The target was the bacterial urease accessory protein UreE.

Target sequence: MDIFDRLVPGGNADRTLTLSFERRCRSRQRVVLDDGSAALLALPRGTVLRDGDVPGSADGRTVCVRAAAETVSTAAHADPATLLRAAYHLGNRHVPVQIGPGWLRYLHDHVLDALCQGLGLAVAVAERPFEPEDGAYAGGGHHHGHGEATAHPHHDHD

Starting minibinder sequence: SDEDEGNLSESEKNLMRGYFRQAFKKAKAKQPGLSNKKLAKMAAKASVKKMPAIIGLPEDAEYRKALRAVFKKQVKKLLAQ

Backbone model:
């Protein structure tokens, strides 16, 4: 069983590992590669895997991470000030948000959709890879305790 | 109208319609002396340009045809008001 304990900058791999954002935030876990083989992620705490990252083993084996498609909402507005207001309110709720030119993206949630629509944004739901922004306190290997039963609302980068 | 709106979901089409209205309002505020026909065409062109990044769909001729069909319909609806 492969043990991936480091990231290989500029690395290549023939094998792939497709994971949701929540799982890409879990630096230490058992995984099944896309070819069905079992492996272990044992990366430094606080490591968040991004699409295209290449975990490596001590004996030189590698795997390429792919961001899984997830049910996401995309909220868009032609006025940048309205986008900023929506990002502020989503951030204030500790919502992981992916930011692009003219749009915001978050894991689909009817309450958040209504919030964005109430601010005047147009919202669509689709299956897409999800790569939210890093938290302002990226780094380290822990998350602050909060009452959420779901994925981490913010994440650290090492 | 031609239903060349392709593989766009109703959710995506709703986003596109909302975005068009926003783009039209923005254009009218910036150049209030232009006719609604000119403003609507400007808004549709700007919307077609922005939509691939917003929706996250591939850039190809069939996809772009679907975008134009949605926004052409929106221009017609706006001018019929």

All structures and binding outcomes described here were computed, not measured experimentally.

## Round 1

The starting binder, the first parent sequence, received Y19→M and L79→A. Y19, in helix 1, lay against target A76, H77 and A78, whereas L79, in helix 3, had no stable target contact. The predicted effect on binding was unfavorable, and the parent sequence was kept.

M19 held none of the tyrosine's contacts, and the binder shifted. Its L15 lost target A76 and V123 and its Q22 lost H77, while its N7 and S9 reached target R128, V125 and A126. The ring may have anchored helix 1, although L79→A could also have weakened the fold.

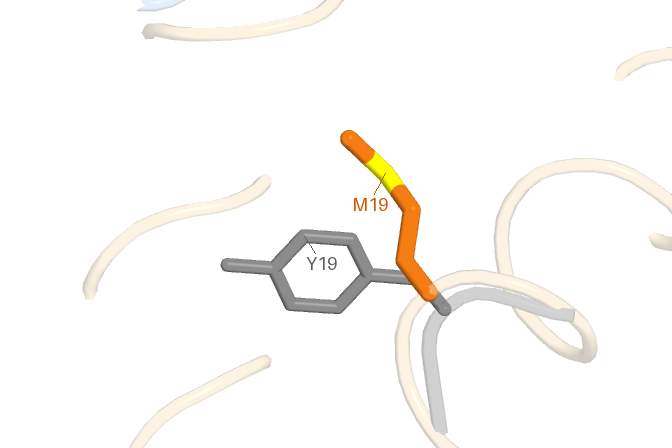
Y19→M, with the old binder overlaid on the new pose, the old side chain in gray and the new in orange; target residues, blue in close-ups, are too distant to appear. Only one of the repeated predictions is pictured each time, with dashes for its possible hydrogen bonds; the text counts only contacts that most of the models share.

## Round 2

L15→F was paired with A53→S. L15, in helix 1, nestled among target A76, A122, V123 and A124; the backbone of A53, in helix 2, hydrogen-bonded to target W103. Predicted binding fell sharply, and the binder could not be placed reliably. Phenylalanine may have been too bulky for the leucine's site, but neither edit was tested alone.

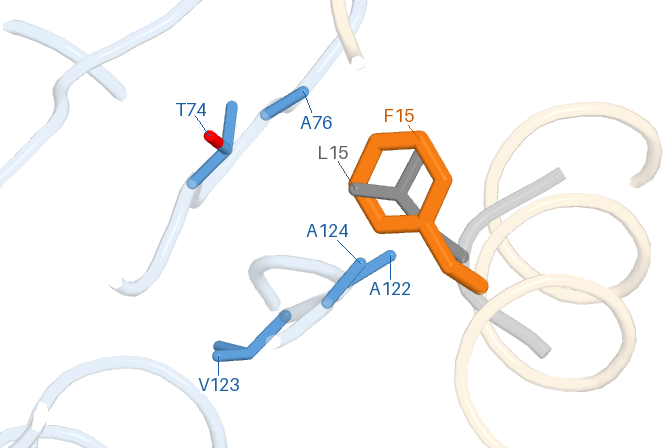
L15→F with target T74, A76, A122, V123 and A124.

## Round 3

Y19→F removed the hydroxyl from the ring beside target A76, H77 and A78, and A53→L enlarged the residue bonded to target W103. The pair was predicted to reduce binding greatly. No dependable pose emerged to distinguish the missing hydroxyl from the added bulk as the cause.

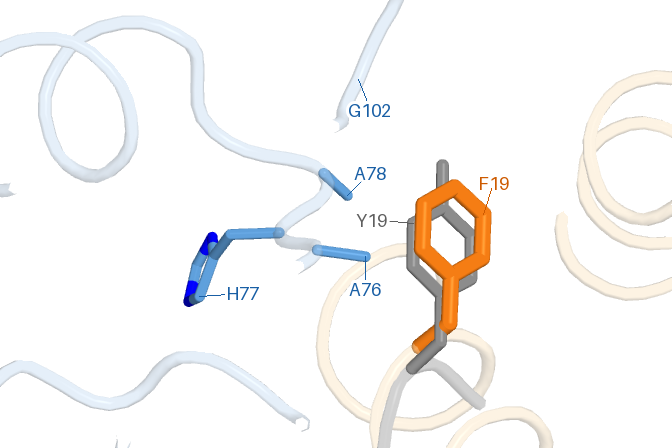
Y19→F with target A76, H77, A78 and G102.

## Round 4

G18→Y and Q22→H both fell in helix 1. G18 grazed target A122, while Q22 contacted target H77 and hydrogen-bonded to the backbone of A78 and G120. Given these edits, binding was expected to be much diminished. The docking became uncertain. A ring at position 18 might have crowded the target, and histidine might have missed the glutamine's hydrogen bonds.

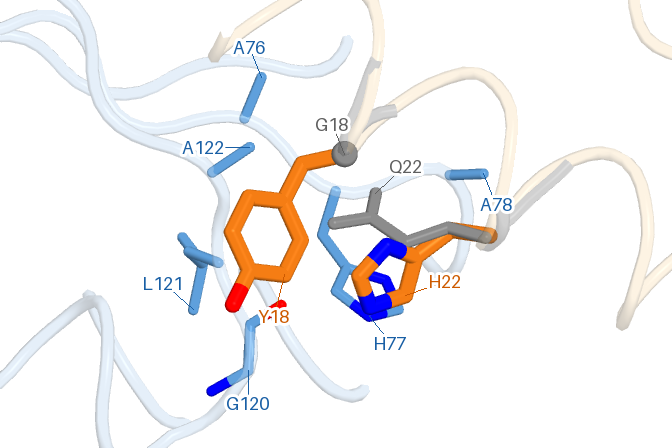
G18→Y and Q22→H, overlaid on the parent pose, with target A76–A78 and G120–A122.

## Round 5

L15→E changed the leucine facing target A76 and A122–A124. K26→M replaced a helix 1 lysine that touched target A78 and hydrogen-bonded to its backbone. Next to the parent sequence, the variant was predicted to bind far worse. It had no well-defined pose, plausibly because burying a carboxylate among nonpolar side chains is costly.

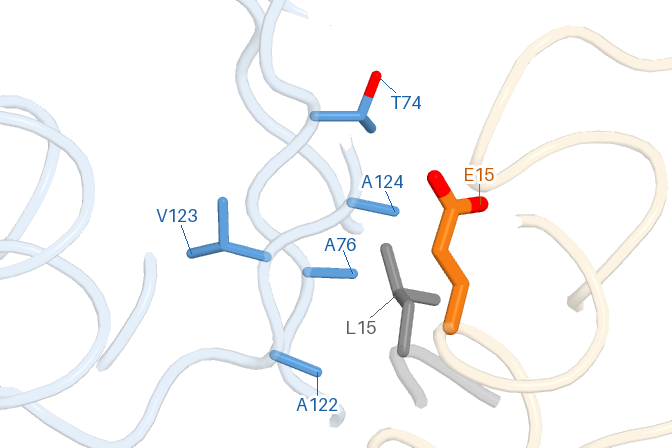
L15→E with target T74, A76 and A122–A124.

## Round 6

L15→Y placed a phenol at the leucine's site on target A76 and A122–A124, and L57→F altered a loop residue that brushed target R128. The computed effect on binding was strongly unfavorable. No reliable complex was obtained, which, as in round 2, suggested that an aromatic ring fitted poorly at position 15.

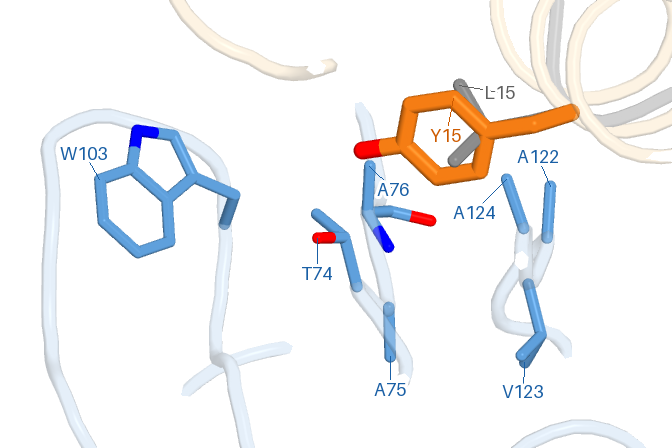
L15→Y, overlaid on the parent pose, with target T74–A76, W103 and A122–A124.

## Round 7

S11→R and Y19→E introduced charges into helix 1. S11 rested on target A124 and hydrogen-bonded to the V125 backbone; Y19 covered target A76–A78. Modelled binding dropped steeply, leaving the binder's position unresolved. Arginine probably could not reproduce the serine's close approach, nor glutamate the ring's broad packing surface.

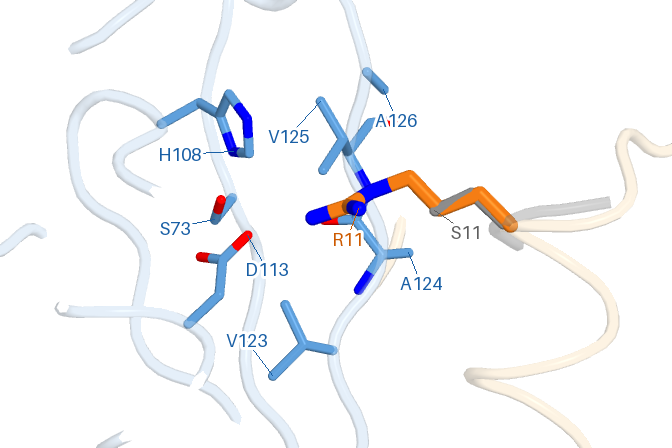
S11→R, overlaid on the parent pose, with target S73, H108, D113 and V123–A126.

## Round 8

I55→T and L57→Y were examined together. The backbone of I55, in helix 2, hydrogen-bonded to target R128, which L57 only skimmed. The prediction was reduced binding, with no trustworthy pose. Because threonine retains the same backbone groups, any harm at position 55 was probably indirect, perhaps through looser packing at the helix end.

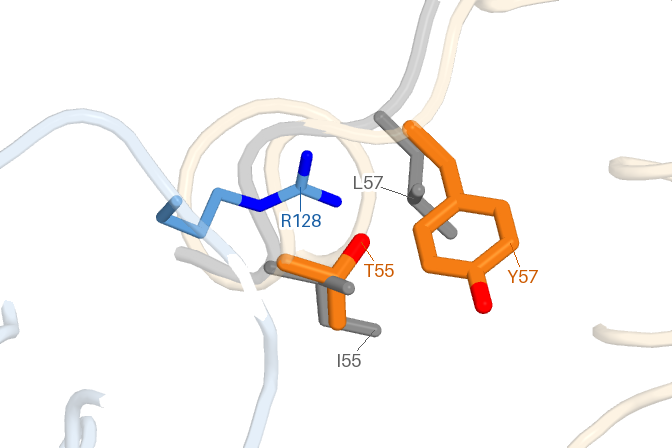
I55→T and L57→Y with target R128.

## Round 9

S11→Q lengthened the residue beside target A124 and V125, and A53→S added a hydroxyl near target W103. With these edits, much weaker binding was expected. The pose was indeterminate. Glutamine can form hydrogen bonds, but it may have been too long to do so from the serine's position.

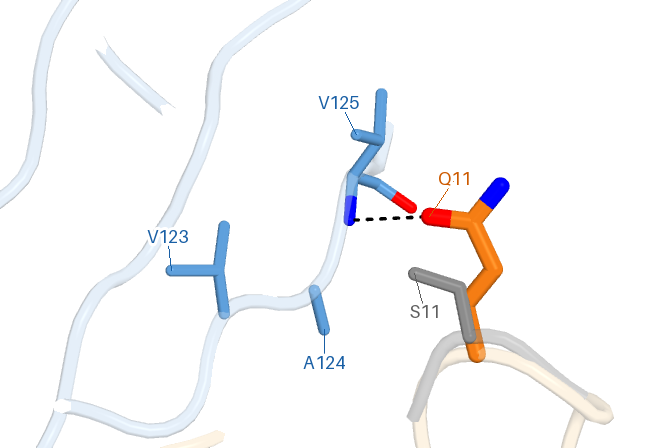
S11→Q with target V123, A124 and V125.

## Round 10

L15→F, at the contact with target A76 and A122–A124, was combined with I55→G, at the backbone link to target R128. Relative to the parent sequence, predicted binding was far poorer, and no convincing arrangement was found. Besides possible crowding by phenylalanine, glycine may have frayed the end of helix 2.

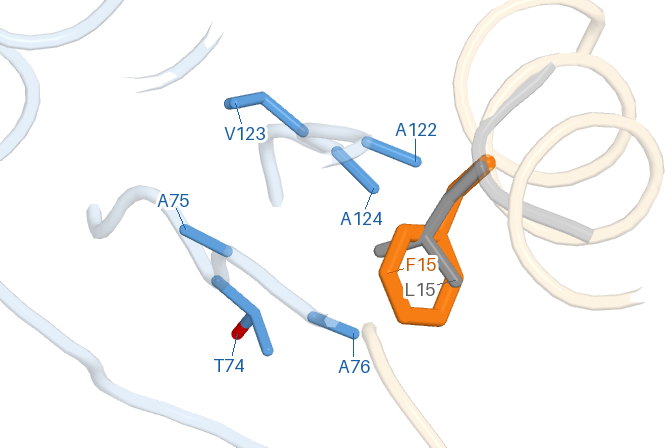
L15→F, overlaid on the parent pose, with target T74–A76 and A122–A124.

## Round 11

Y19→G and Q22→T shortened the residues that together engaged target A76–A78 and G120. Their modelled effect on binding was unfavorable.

Neither new residue kept a stable contact, and the binder moved much as in round 1. Its N7 and S9 gained contacts with target R128, V125 and A126, while its L15 left target A76 and V123 and its K26 lost the hydrogen bond to A78. A similar shift after different replacements of Y19 suggested that the tyrosine helped hold helix 1 in register.

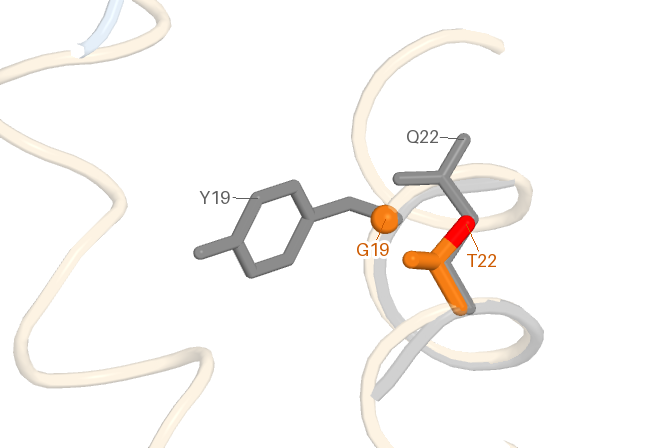
Y19→G and Q22→T, with the old binder overlaid on the new pose and no target residue near enough to draw.

## Round 12

G18→W changed the glycine lightly touching target A122, and K26→M removed the amine beside target A78. Binding was predicted to be down substantially, and the complex was poorly defined. Together with round 4, this suggested little room for a large ring at position 18, though both rounds carried a second edit.

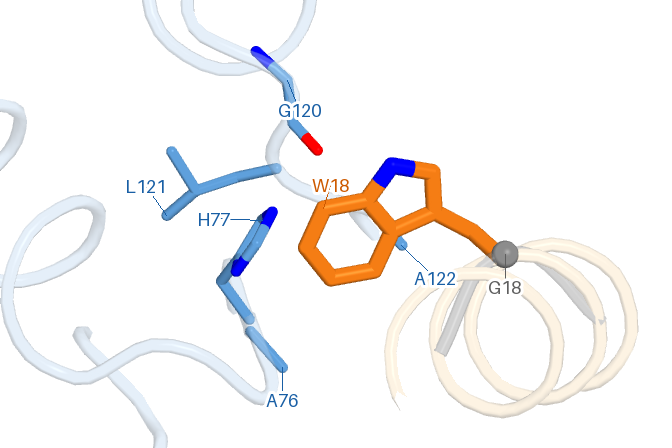
G18→W, overlaid on the parent pose, with target A76, H77 and G120–A122.

## Round 13

This round tested S11→F and Q22→M, replacing residues that hydrogen-bonded to the target backbone, S11 at V125 and Q22 at A78 and G120. The edits were predicted to weaken binding severely. No credible pose remained, probably because neither nonpolar side chain could supply those bonds.

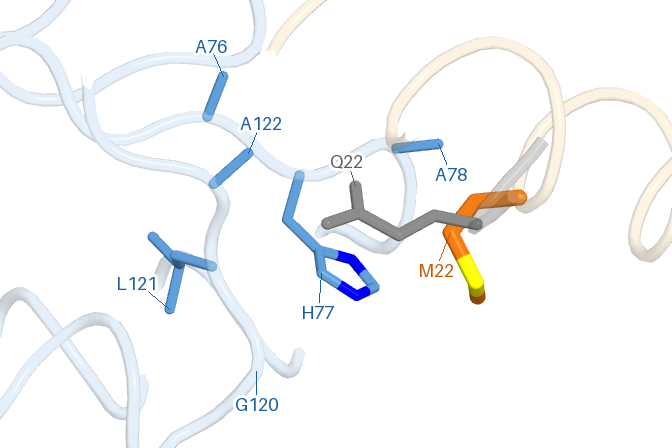
Q22→M with target A76–A78 and G120–A122.

## Round 14

A53→S was paired with L57→K. A53 bonded to target W103 through its backbone alone, and L57 made glancing contact with target R128. Given this pair, binding was expected to improve, and the variant became the parent sequence.

S53 kept the backbone bond and added a side-chain hydrogen bond to target W103, whereas K57 remained marginal. The new bond was the likelier source of the gain. By inference, the losses in rounds 2 and 9 owed more to L15→F and S11→Q than to the serine.

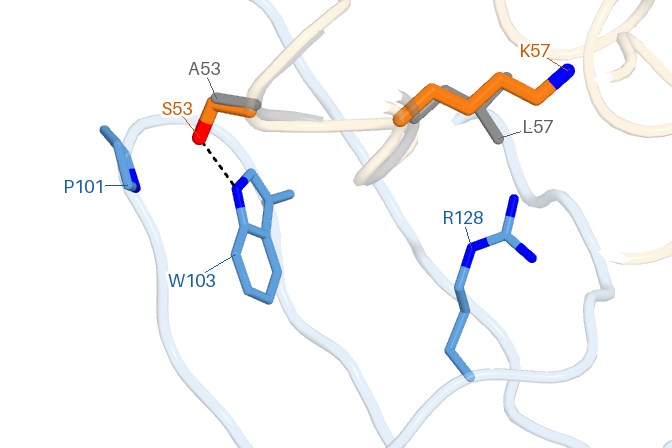
A53→S and L57→K with target P101, W103 and R128.

## Round 15

The new parent sequence received L15→F, facing target A76 and A122–A124, and K26→A, which truncated the lysine on target A78. Compared with that parent, the variant was predicted to bind much less well and was set aside. It could not be docked with confidence. Every variant containing F15 had behaved this way, pointing to a shape mismatch at that position.

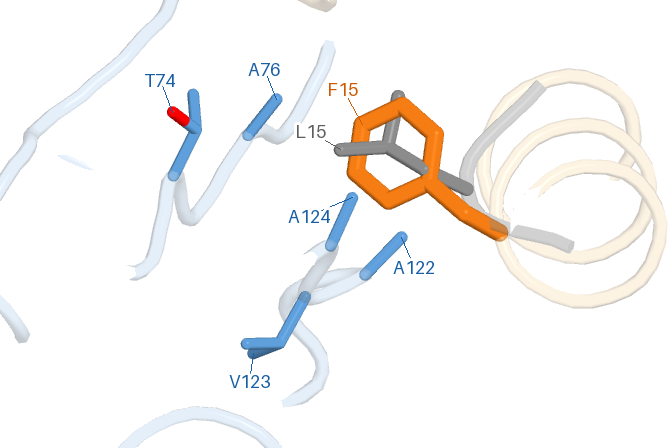
L15→F with target T74, A76, A122, V123 and A124.

## Round 16

E5→Y changed a loop residue with no persistent target contact, and S53→L replaced the serine hydrogen-bonded to target W103. The predicted effect was unfavorable, so neither edit was retained.

Y5 stayed off the interface. L53 kept the backbone bond and leaned on target P101, but lost the side-chain bond to W103. The added nonpolar contact apparently did not compensate for the hydroxyl.

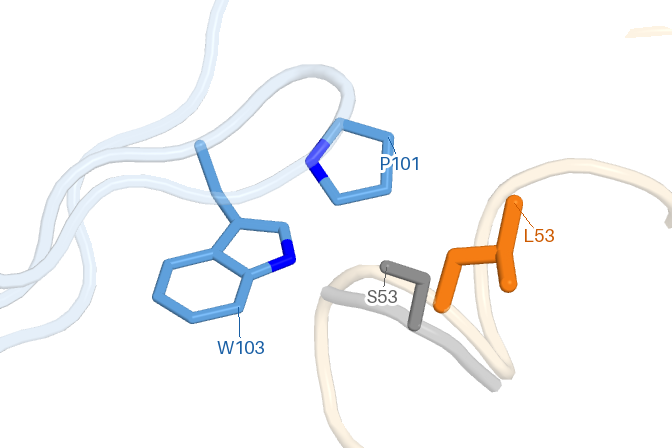
S53→L with target P101 and W103.

## Round 17

K26→L and I55→L were made together. K26 touched target A78 and bonded to its backbone, while the I55 backbone bonded to target R128. Predicted binding rose, and both edits entered the parent sequence.

L26 gave up the hydrogen bond but lay against both target A78 and D79. L55 lost its backbone bond and only brushed target R105 and R128. Broader packing at position 26 may have outweighed the lost bonds, although the edits were not separated.

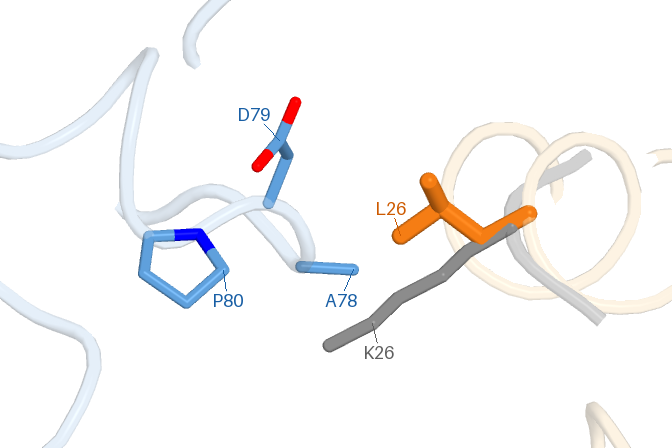
K26→L with target A78, D79 and P80.

## Round 18

K57→I altered the loop residue at the edge of target R128, and Y63→N changed a helix 3 residue with no lasting target contact. The pair was predicted to enhance binding and was carried forward.

I57 still only grazed the target, and N63 made no stable contact. Elsewhere, target R128 regained interactions seen in the starting design: a salt bridge with binder E12 and a hydrogen bond to the binder backbone at position 55. The edits may have settled the loop, but their own contacts did not explain the gain.

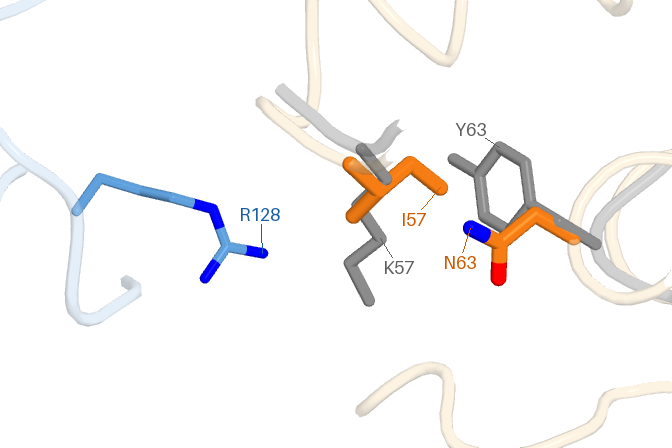
K57→I and Y63→N with target R128.

## Final design and target preferences

The round 18 variant was the best overall, with predicted binding far better than that of the start and a confidently modelled interface. Its net edits were K26→L, A53→S, I55→L, L57→I and Y63→N.

Final sequence: SDEDEGNLSESEKNLMRGYFRQAFKLAKAKQPGLSNKKLAKMAAKASVKKMPSILGIPEDAENRKALRAVFKKQVKKLLAQ

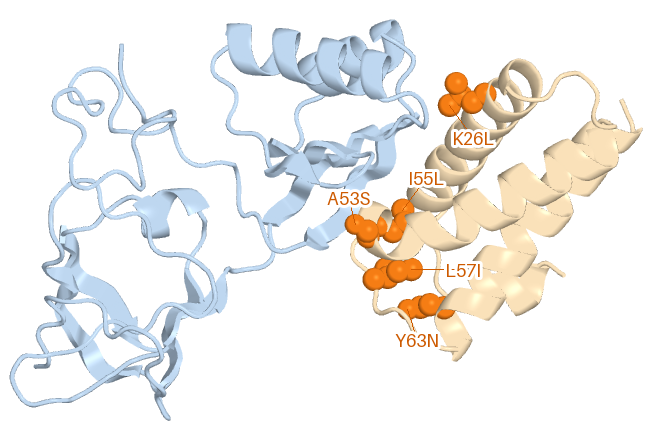
The final complex, with the target in pale blue, the binder in pale orange and side chains that differ from the start as orange spheres.

The predictions favored a helix 1 that combined nonpolar packing with hydrogen bonds to the UreE backbone. This meant a small serine at binder position 11 for target V125, leucine at 15 for A76 and A122–A124, tyrosine at 19 for A76–A78, and glutamine at 22 for H77, A78 and G120. Leucine at 26 extended the packing to target D79.

Around the end of helix 2, the predictions favored serine at 53, hydrogen-bonded to target W103. Binder I54 contacted target A76, W103 and R105, while binder E12 and the backbone of L55 and G56 held target R128. E12, I54 and G56 were never varied, so their roles rested on modelled contacts alone.

The predictions disfavored aromatic or charged residues at binder position 15, large rings at 18, longer side chains at 11, replacement of Y19 or Q22, and leucine at 53. Because all edits came in pairs, these preferences remained inferences, best supported at positions 11, 15, 19 and 22, where several different replacements all accompanied weaker predicted binding.